Fitting an antibody to a Marinobacter acyltransferase domain

This site mixes water-avoiding side chains with acids and bases, so a binder must cover greasy surface without stranding charges. The target is a wax ester/triacylglycerol synthase domain-containing protein from Marinobacter, and the binder is an antibody Fv. All structures and binding effects here are computed predictions, not laboratory findings.

Target: MSHEQSHLLLPADSAWLALERPENPMTITVMLRVDGLTAPRLREFLQVYWLAWERFRFMPVQRSPGWWWEQDPVFDLKHHLDVVLDRFSHDELQDWVSARLNQPLPLYRPRWKFWLAPNAEGGAALILRLYHCYADGLSLLGIFD

Starting antibody: VH: QVQLQQSDAELVKPGASVKISCKASGYTLKLPDIHWVKQKPEQGLEWIGYIEPYYGSTKYNEKFKGKATLTADKSSSTAYMQLNSLTSEDSAVYFCKMGTSSYWGQGTTLTVSS VL: DIVMTQSQKFMSTSLGNRVSVTCKASQNVYKILAWFQQKPGQSPKTLIYSASSRLSGVPDRFTGSGSGTDFTLTINNVQSEDLAEYFCQQSYRYPSTFGGGTKLEIK

Structure prediction before any mutation:
């Protein structure tokens, strides 16, 4: 049944998944300065634009033969966005992000997540982590605010 | 702020082909997944399919395979739907929409008449 | 294909009332269901995604509920601008399918 809602990853994308290890997940981390961005506005952006790419409601799973995109049947945006209210200095924010560079995202949902740090030094910061198999999705996005 | 602008209404003869465009505008620089929907009076809405720009792939409702061909030009943020071998049953309003989310194009009325 | 059934094709109500539009799926679609409003002569407008999540700009008098096979769009305090057709759409399995629609009329 759910197999009909899936399709094979491109060979290049599945190669990234095959290289992944628990101690070195194949993720991309992007940090952006986003002055004036609020959590409600970010939720609207995610609802309207980010999730227009259906892949962001899908998760990569290993099935014979190879890797498949399968839809998260219980998708909920609340699991993909956190607000971090800490007052980060520039160095503290970089340390915070660095500590998460190798942490795997949960395997049981789409492997991307946003964090908004509205109180960071120099203005609000937006952190995005996503697995490499979504990577062309990131290069295809002109995210401006 | 994101808008989908579709091409103008078409009046065509049976047997012809038509290509309907759907251009994303606003601050959107990349074309997201674009779905196409057919609406006839009294018959409601039918999902035709979508195009996924990352993979360049398409998914079609089996009912529309051979009838519709979906393409996209990422450099112009425009998706296209070509309808072939038109009959009066193809007369409808056709919408594009961004993924399964909120924005629909304004619709393109297609009239197939001899 | 998953058949989406809206058993009431027409509903009539008065201003200020509460109405509920129902949608039933022939198979489990979990929470992968959207609700749309289409006013006469206009494009559809998405109200609800993921069964209960309201899009920005949609009045809070519109609420969605349900999961699995049974879904409800509730309109509280009906306003004159709510005169429209309402339909559901599942996107859990391809082909994505729509309900037949429910036309809301104001007495």
């Amino acid at each position: 049944m759910s197999h009909e809602q899936s399709h094979l990853l491109l060979p290049a994308d599945s190669a990234w998944l095959a290289l992944e290890r628990p101690e070195n997940p194949m993720t991309i981390t992007v940090m952006l300065r986003v002055d004036g961005l609020t959590a409600p506005r970010l939720r609207e952006f995610l609802q309207v634009y980010w999730l227009a790419w259906e892949r962001f409601r899908f998760m990569p799973v290993q099935r014979s033969p190879g890797w498949w995109w399968e839809q998260d049947p219980v998708f909920d945006l609340k699991h993909h966005l956190d607000v971090v209210l800490d007052r980060f200095s520039h160095d503290e924010l970089q340390d915070w992000v660095s500590a998460r560079l190798n942490q795997p995202l949960p395997l049981y949902r789409p492997r991307w997540k946003f964090w908004l740090a509205p109180n960071a030094e120099g203005g609000a910061a937006l952190i995005l982590r996503l697995y490499h198999c979504y990577a062309d999705g990131l290069s295809l996005l002109g995210i401006f605010d | 702020q994101v808008q989908l602008q579709q091409s103008d209404a078409e009046l065509v003869k049976p047997g012809a082909s038509v290509k309907i465009s759907c251009k994303a505008s606003g601050y959107t620089l990349k074309l997201p997944d674009i779905h196409w929907v057919k609406q006839k009076p009294e018959q409601g809405l039918e999902w035709i399919g979508y195009i996924e720009p990352y993979y360049g792939s398409t998914k079609y409702n089996e009912k529309f395979k051979g009838k519709a061909t979906l393409t996209a030009d990422k450099s112009s943020s425009t998706a296209y739907m070509q309808l072939n071998s038109l009959t009066s049953e193809d007369s409808a309003v056709y919408f594009c929409k961004m993924g399964t989310s909120s924005y629909w194009g304004q619709g393109t009325t297609l009239t197939v008449s001899s | 294909d998953i058949v989406m059934t809206q058993s009431q094709k027409f509903m009539s109500t008065s201003l200020g009332n509460r109405v509920s539009v129902t949608c039933k799926a022939s198979q489990n679609v979990y929470k992968i269901l959207a609700w749309f409003q289409q006013k006469p002569g206009q494009s559809p407008k998405t109200l609800i995604y993921s069964a209960s999540s309201r899009l920005s700009g949609v009045p809070d008098r519109f609420t969605g509920s349900g999961s699995g096979t049974d879904f409800t769009l509730t309109i509280n305090n009906v306003q004159s601008e709510d005169l429209a057709e309402y339909f559901c759409q599942q996107s859990y399995r391809y082909p994505s399918t729509f309900g037949g629609g429910t036309k809301l009329e104001i007495k």

H: and L: mark heavy- and light-chain residues, numbered sequentially along each chain; unprefixed residues are the target's. Each design modifies, and is compared with, the best design so far.

Problem: Changing H:tyrosine 55 to lysine would impair recognition of the target. True?

Solution: Not true; predicted recognition improves, and the substitution is kept. In CDR-H2, the tyrosine only grazes Asp13, Arg55 and Cys133. The lysine sits near like-charged Arg55, and H:Glu52 loses its salt bridge there. A new backbone hydrogen bond between L:Lys31 and Pro73 may help, but the local contacts do not explain the gain.

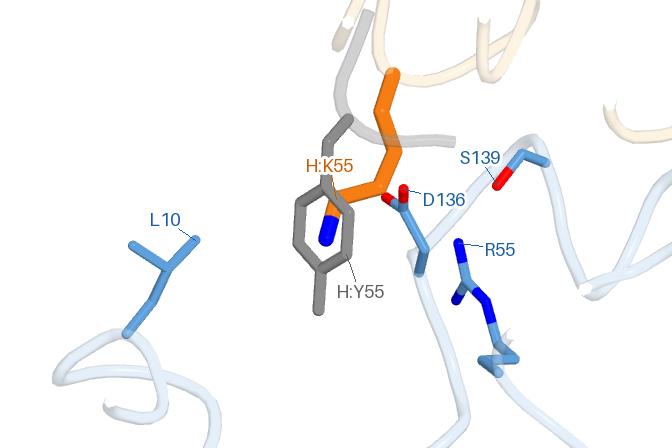
H:tyrosine 55 to lysine near Arg55 and Asp136, with the old side chain (gray) overlaid on the new pose, the new one orange and target residues blue. The close-ups each come from a single predicted structure, whose polar contacts are dashed; the text follows the consensus of the predictions, so the two can differ.

Problem: With H:threonine 100 to aspartate, does the antibody still hold onto the target as well?

Solution: No, its predicted hold is far weaker. The CDR-H3 threonine hydrogen-bonds to Arg57, whereas the variant cannot be placed reliably. Aspartate might pair with arginine, but nearby Glu54 may repel it.

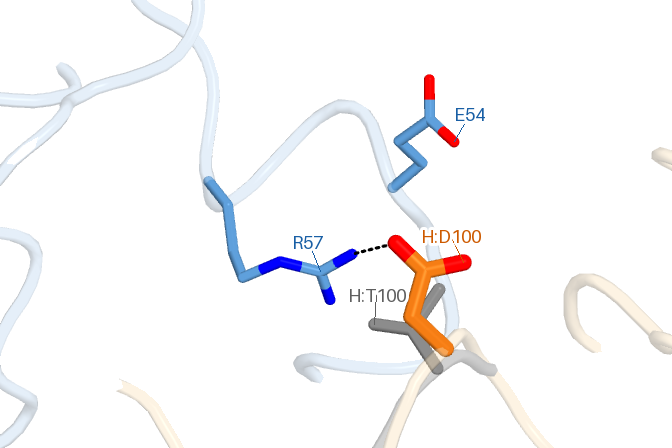
H:threonine 100 to aspartate, with Glu54 and Arg57.

Problem: Sort H:tyrosine 54 to tryptophan into one of three bins: stronger binder, weaker binder, or no change.

Solution: Essentially no predicted change, so tyrosine stays. The larger CDR-H2 ring trades Trp53 for Gly137 and Leu138, apparently an even exchange.

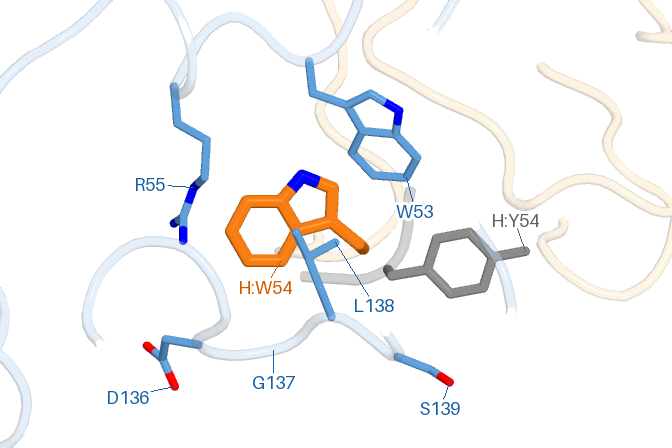
H:tyrosine 54 to tryptophan, with Trp53, Gly137 and Leu138.

Problem: Combining H:threonine 100 to asparagine, L:isoleucine 32 to phenylalanine and L:tyrosine 92 to threonine would impair recognition. True?

Solution: True; predicted recognition falls sharply. Asparagine loses the hydrogen bond to Arg57, phenylalanine adds Asp72 to its contacts with Gln71 and Pro73, and L:Thr92 trades packing against Gln5 for a backbone bond to Gln71. The antibody shifts, losing hydrogen bonds to Glu54 and Pro73. No single substitution can be blamed.

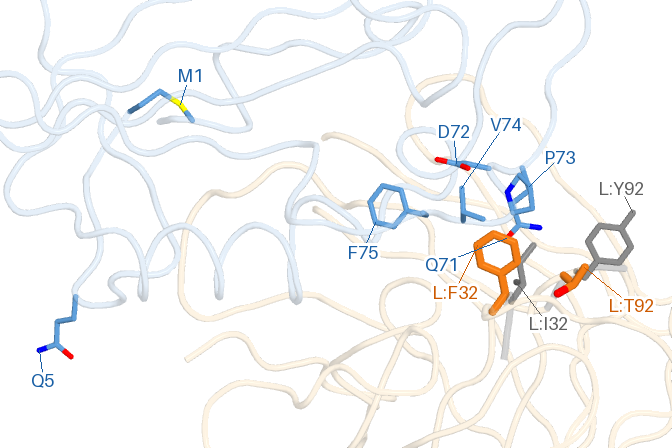
L:isoleucine 32 to phenylalanine and L:tyrosine 92 to threonine, with Gln5, Gln71 and Pro73.

Problem: Does the H:tyrosine 103 to valine variant hold on as well as before?

Solution: Yes, and even better in the model, so valine is kept. The CDR-H3 tyrosine rests against Val48, which valine hardly reaches. Meanwhile H:Tyr50 replaces H:His35 in hydrogen-bonding to Glu54. Less bulk may let the loop settle, though the contacts leave the cause unclear.

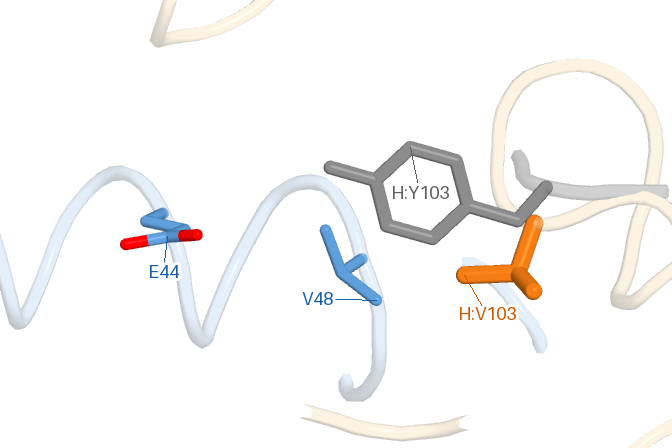
H:tyrosine 103 to valine, with Glu44 and Val48.

Problem: Is the combination of H:leucine 29 to phenylalanine, H:threonine 100 to asparagine and L:isoleucine 32 to phenylalanine stronger, weaker or unchanged?

Solution: Much weaker, as predicted by the model. H:Phe29 trades Asp145 for Tyr49, Gly142 and Ile143, and L:Phe32 again adds Asp72. Asparagine loses Arg57, and light-chain contacts along Pro73 to Phe75 disappear. Every replacement of H:Thr100 has accompanied a large loss, suggesting its small hydroxyl side chain matters, although L:Phe32 may share the blame.

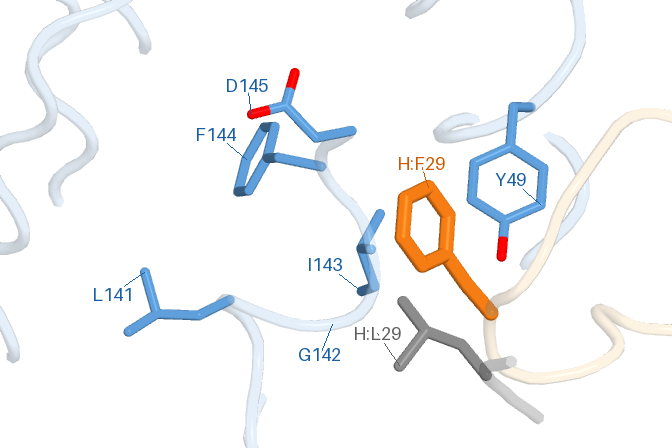
H:leucine 29 to phenylalanine, with Tyr49, Gly142 and Ile143.

Problem: Changing H:proline 32 to aspartate would impair recognition. True?

Solution: True; predicted recognition is severely impaired. This CDR-H1 proline nestles against Tyr49, Ala52 and Trp53, while the variant finds no dependable pose. Burying a charge on this nonpolar patch is probably costly, and the loop loses proline's stiffness.

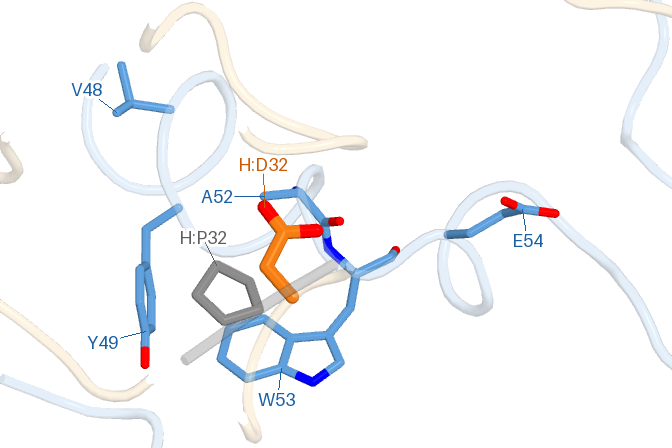
H:proline 32 to aspartate, overlaid on the earlier pose, with Tyr49, Ala52 and Trp53.

Problem: Does the H:leucine 29 to tyrosine variant keep its grip?

Solution: Yes, about as well in the prediction, and leucine stays. The ring leaves Asp145 for Phe45, Tyr49 and Ile143. These seem suitable partners, yet bring no clear benefit.

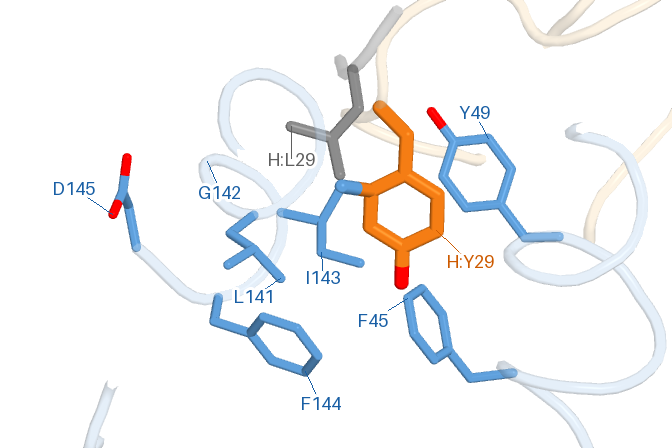
H:leucine 29 to tyrosine, with Phe45, Tyr49 and Ile143.

Problem: Which bin fits H:tyrosine 27 to tryptophan, H:aspartate 33 to glycine and H:glycine 99 to lysine together: stronger, weaker or no change?

Solution: A far weaker predicted binder, with no trustworthy pose. Beforehand, H:Tyr27 touches Tyr49, H:Asp33 meets Trp53 and the Glu54 backbone, and H:Gly99 brushes Ala52. Crowding or a loosened loop could be responsible, but the effects cannot be separated.

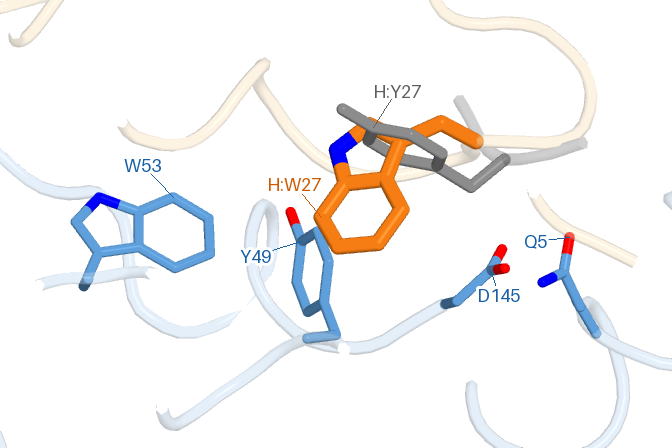
H:tyrosine 27 to tryptophan, overlaid on the earlier pose, with Tyr49 and Trp53.

Problem: Changing H:lysine 30 to threonine would impair recognition. True?

Solution: True, predicted recognition suffers. Threonine preserves this CDR-H1 position's backbone bond to Tyr49 and its contact with Trp53, but no longer reaches Ser139. Lysine's length probably matters.

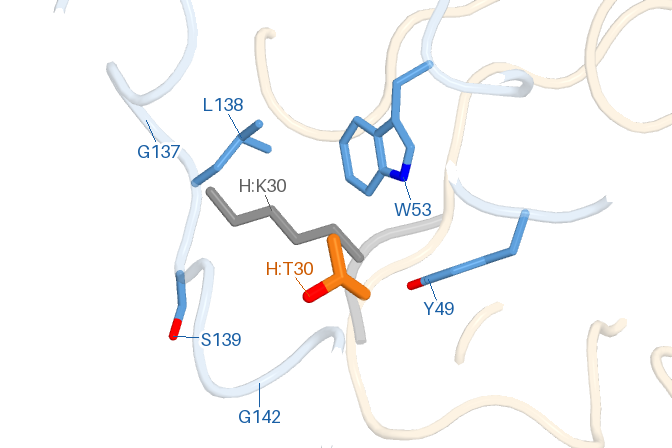
H:lysine 30 to threonine, with Tyr49, Trp53 and Ser139.

Problem: Does the L:tyrosine 30 to alanine variant hold on as well as before?

Solution: No, it is expected to hold less well. Both CDR-L1 residues touch Pro73, but a methyl group presumably covers proline less fully than an aromatic ring. Neighboring L:Lys31 also loses Val74.

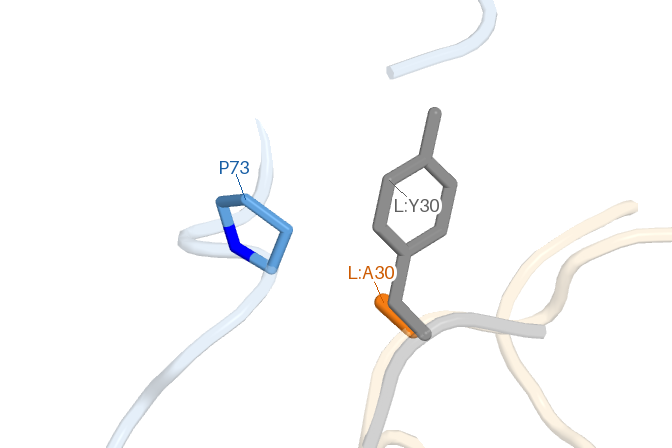
L:tyrosine 30 to alanine, with Pro73.

Problem: Sort L:serine 56 to alanine: stronger, weaker or no change?

Solution: No appreciable predicted change, so serine stays. Both CDR-L2 residues touch Glu44 and bond to Gln47 through their backbone, so the hydroxyl seems dispensable.

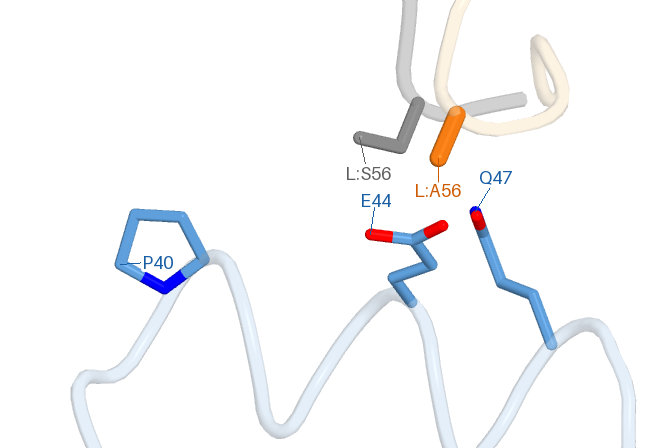
L:serine 56 to alanine, with Glu44 and Gln47.

Problem: Changing H:aspartate 33 to glutamate would impair recognition. True?

Solution: True, the model shows poorer recognition. Both acids bond to the Glu54 backbone while lying near its negative charge. The longer one leaves Trp53 and presses against Glu54, plausibly worsening repulsion, and H:Pro32 loses Tyr49.

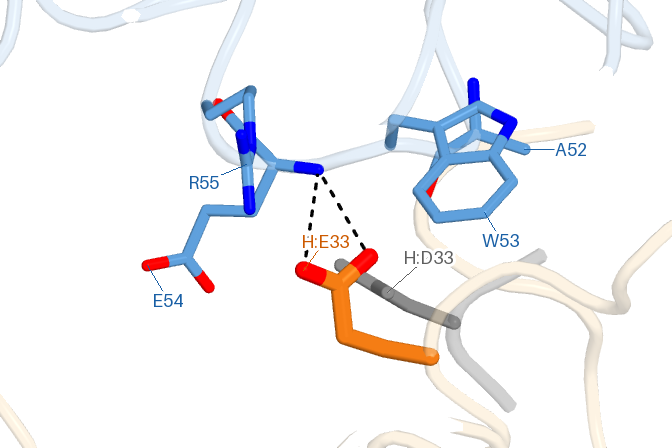
H:aspartate 33 to glutamate, with Trp53 and Glu54.

Problem: With L:tyrosine 30 to tryptophan, L:serine 53 to aspartate and L:serine 56 to leucine, does the antibody hold on as well?

Solution: No, the predicted hold weakens. Tryptophan adds Val74 to Pro73, while leucine gains Pro40 but loses the backbone bond to Gln47. Aspartate puts a negative charge beside Asp76, which serine barely meets, and L:Ser50 loses its bond to Phe75. Repulsion is one possible cause among several.

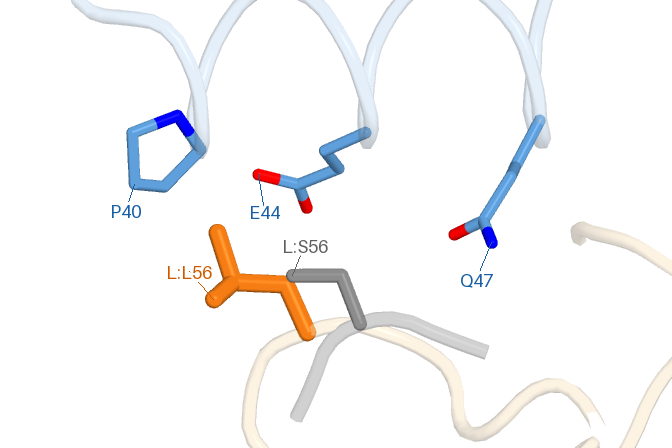
L:serine 56 to leucine, with Pro40, Glu44 and Gln47.

Problem: Does H:leucine 29 to isoleucine count as stronger, weaker or no change?

Solution: About the same predicted binding, so leucine stays. Isoleucine gives up Asp145 and only skims Gly142. As with tyrosine, the result suggests this position contributes little.

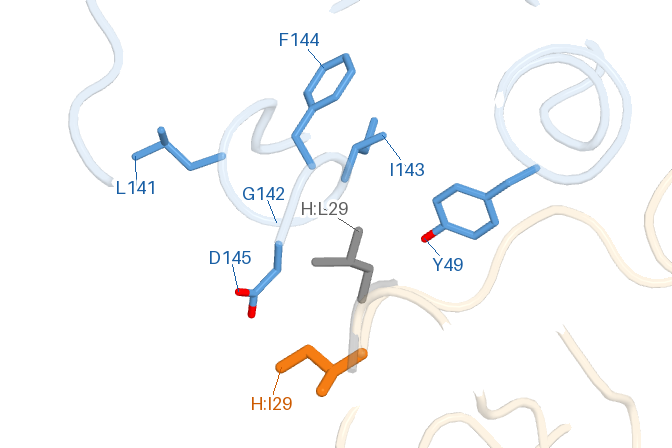
H:leucine 29 to isoleucine, with Gly142 and Asp145.

Problem: Combining H:aspartate 33 to serine, H:tyrosine 50 to lysine and L:leucine 55 to methionine would impair recognition. True?

Solution: Not true; predicted recognition improves, and all three are kept. Serine removes an acid beside Glu54 and hydrogen-bonds to both Glu54 and the Ala52 backbone. Lysine replaces tyrosine's hydrogen bond to Glu54 with a salt bridge. Methionine lies against Gln47, which leucine scarcely reaches, and H:Lys55 gains a bond to His7. Better charge matching probably helps, but no substitution is tested alone.

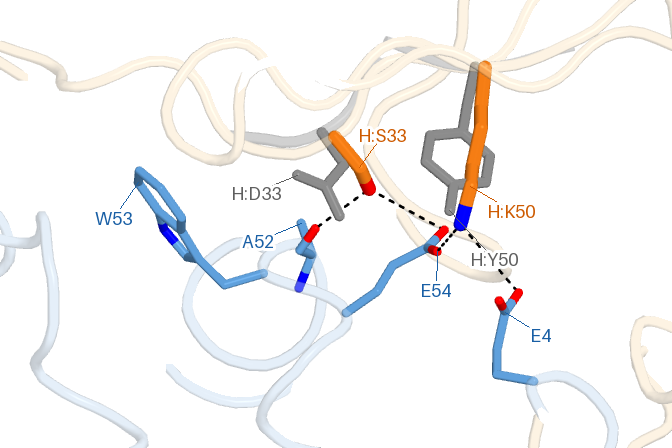
H:aspartate 33 to serine and H:tyrosine 50 to lysine, with Ala52 and Glu54.

This last design is the best overall, predicted to bind far better than the start through a confidently modelled interface. It carries H:Ser33, H:Lys50, H:Lys55, H:Val103 and L:Met55.

Final antibody: VH: QVQLQQSDAELVKPGASVKISCKASGYTLKLPSIHWVKQKPEQGLEWIGKIEPYKGSTKYNEKFKGKATLTADKSSSTAYMQLNSLTSEDSAVYFCKMGTSSVWGQGTTLTVSS VL: DIVMTQSQKFMSTSLGNRVSVTCKASQNVYKILAWFQQKPGQSPKTLIYSASSRMSGVPDRFTGSGSGTDFTLTINNVQSEDLAEYFCQQSYRYPSTFGGGTKLEIK

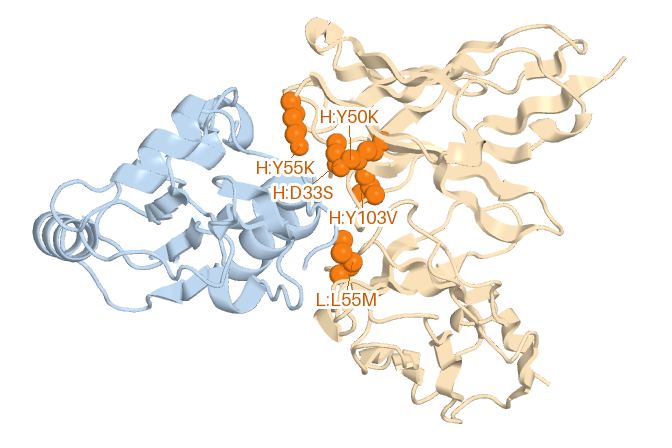
The final complex, with the target pale blue, the antibody pale orange and substituted side chains as orange spheres.

The predictions favor compact, nonpolar H:Pro32 against Tyr49, Ala52 and Trp53, a long side chain at H:30 reaching Ser139, and an aromatic ring at L:30 over Pro73. Around Glu54, they favor a small hydrogen-bond donor at H:33 together with a positive charge at H:50. They also favor lysine at H:55, valine at H:103 and retaining H:Thr100, although its Arg57 bond is not evident in the final model. H:29, H:54 and L:56 tolerate some variation. Avoid acids against the nonpolar patch or near Glu54, and possibly Asp76, and do not assume that a larger ring improves the fit.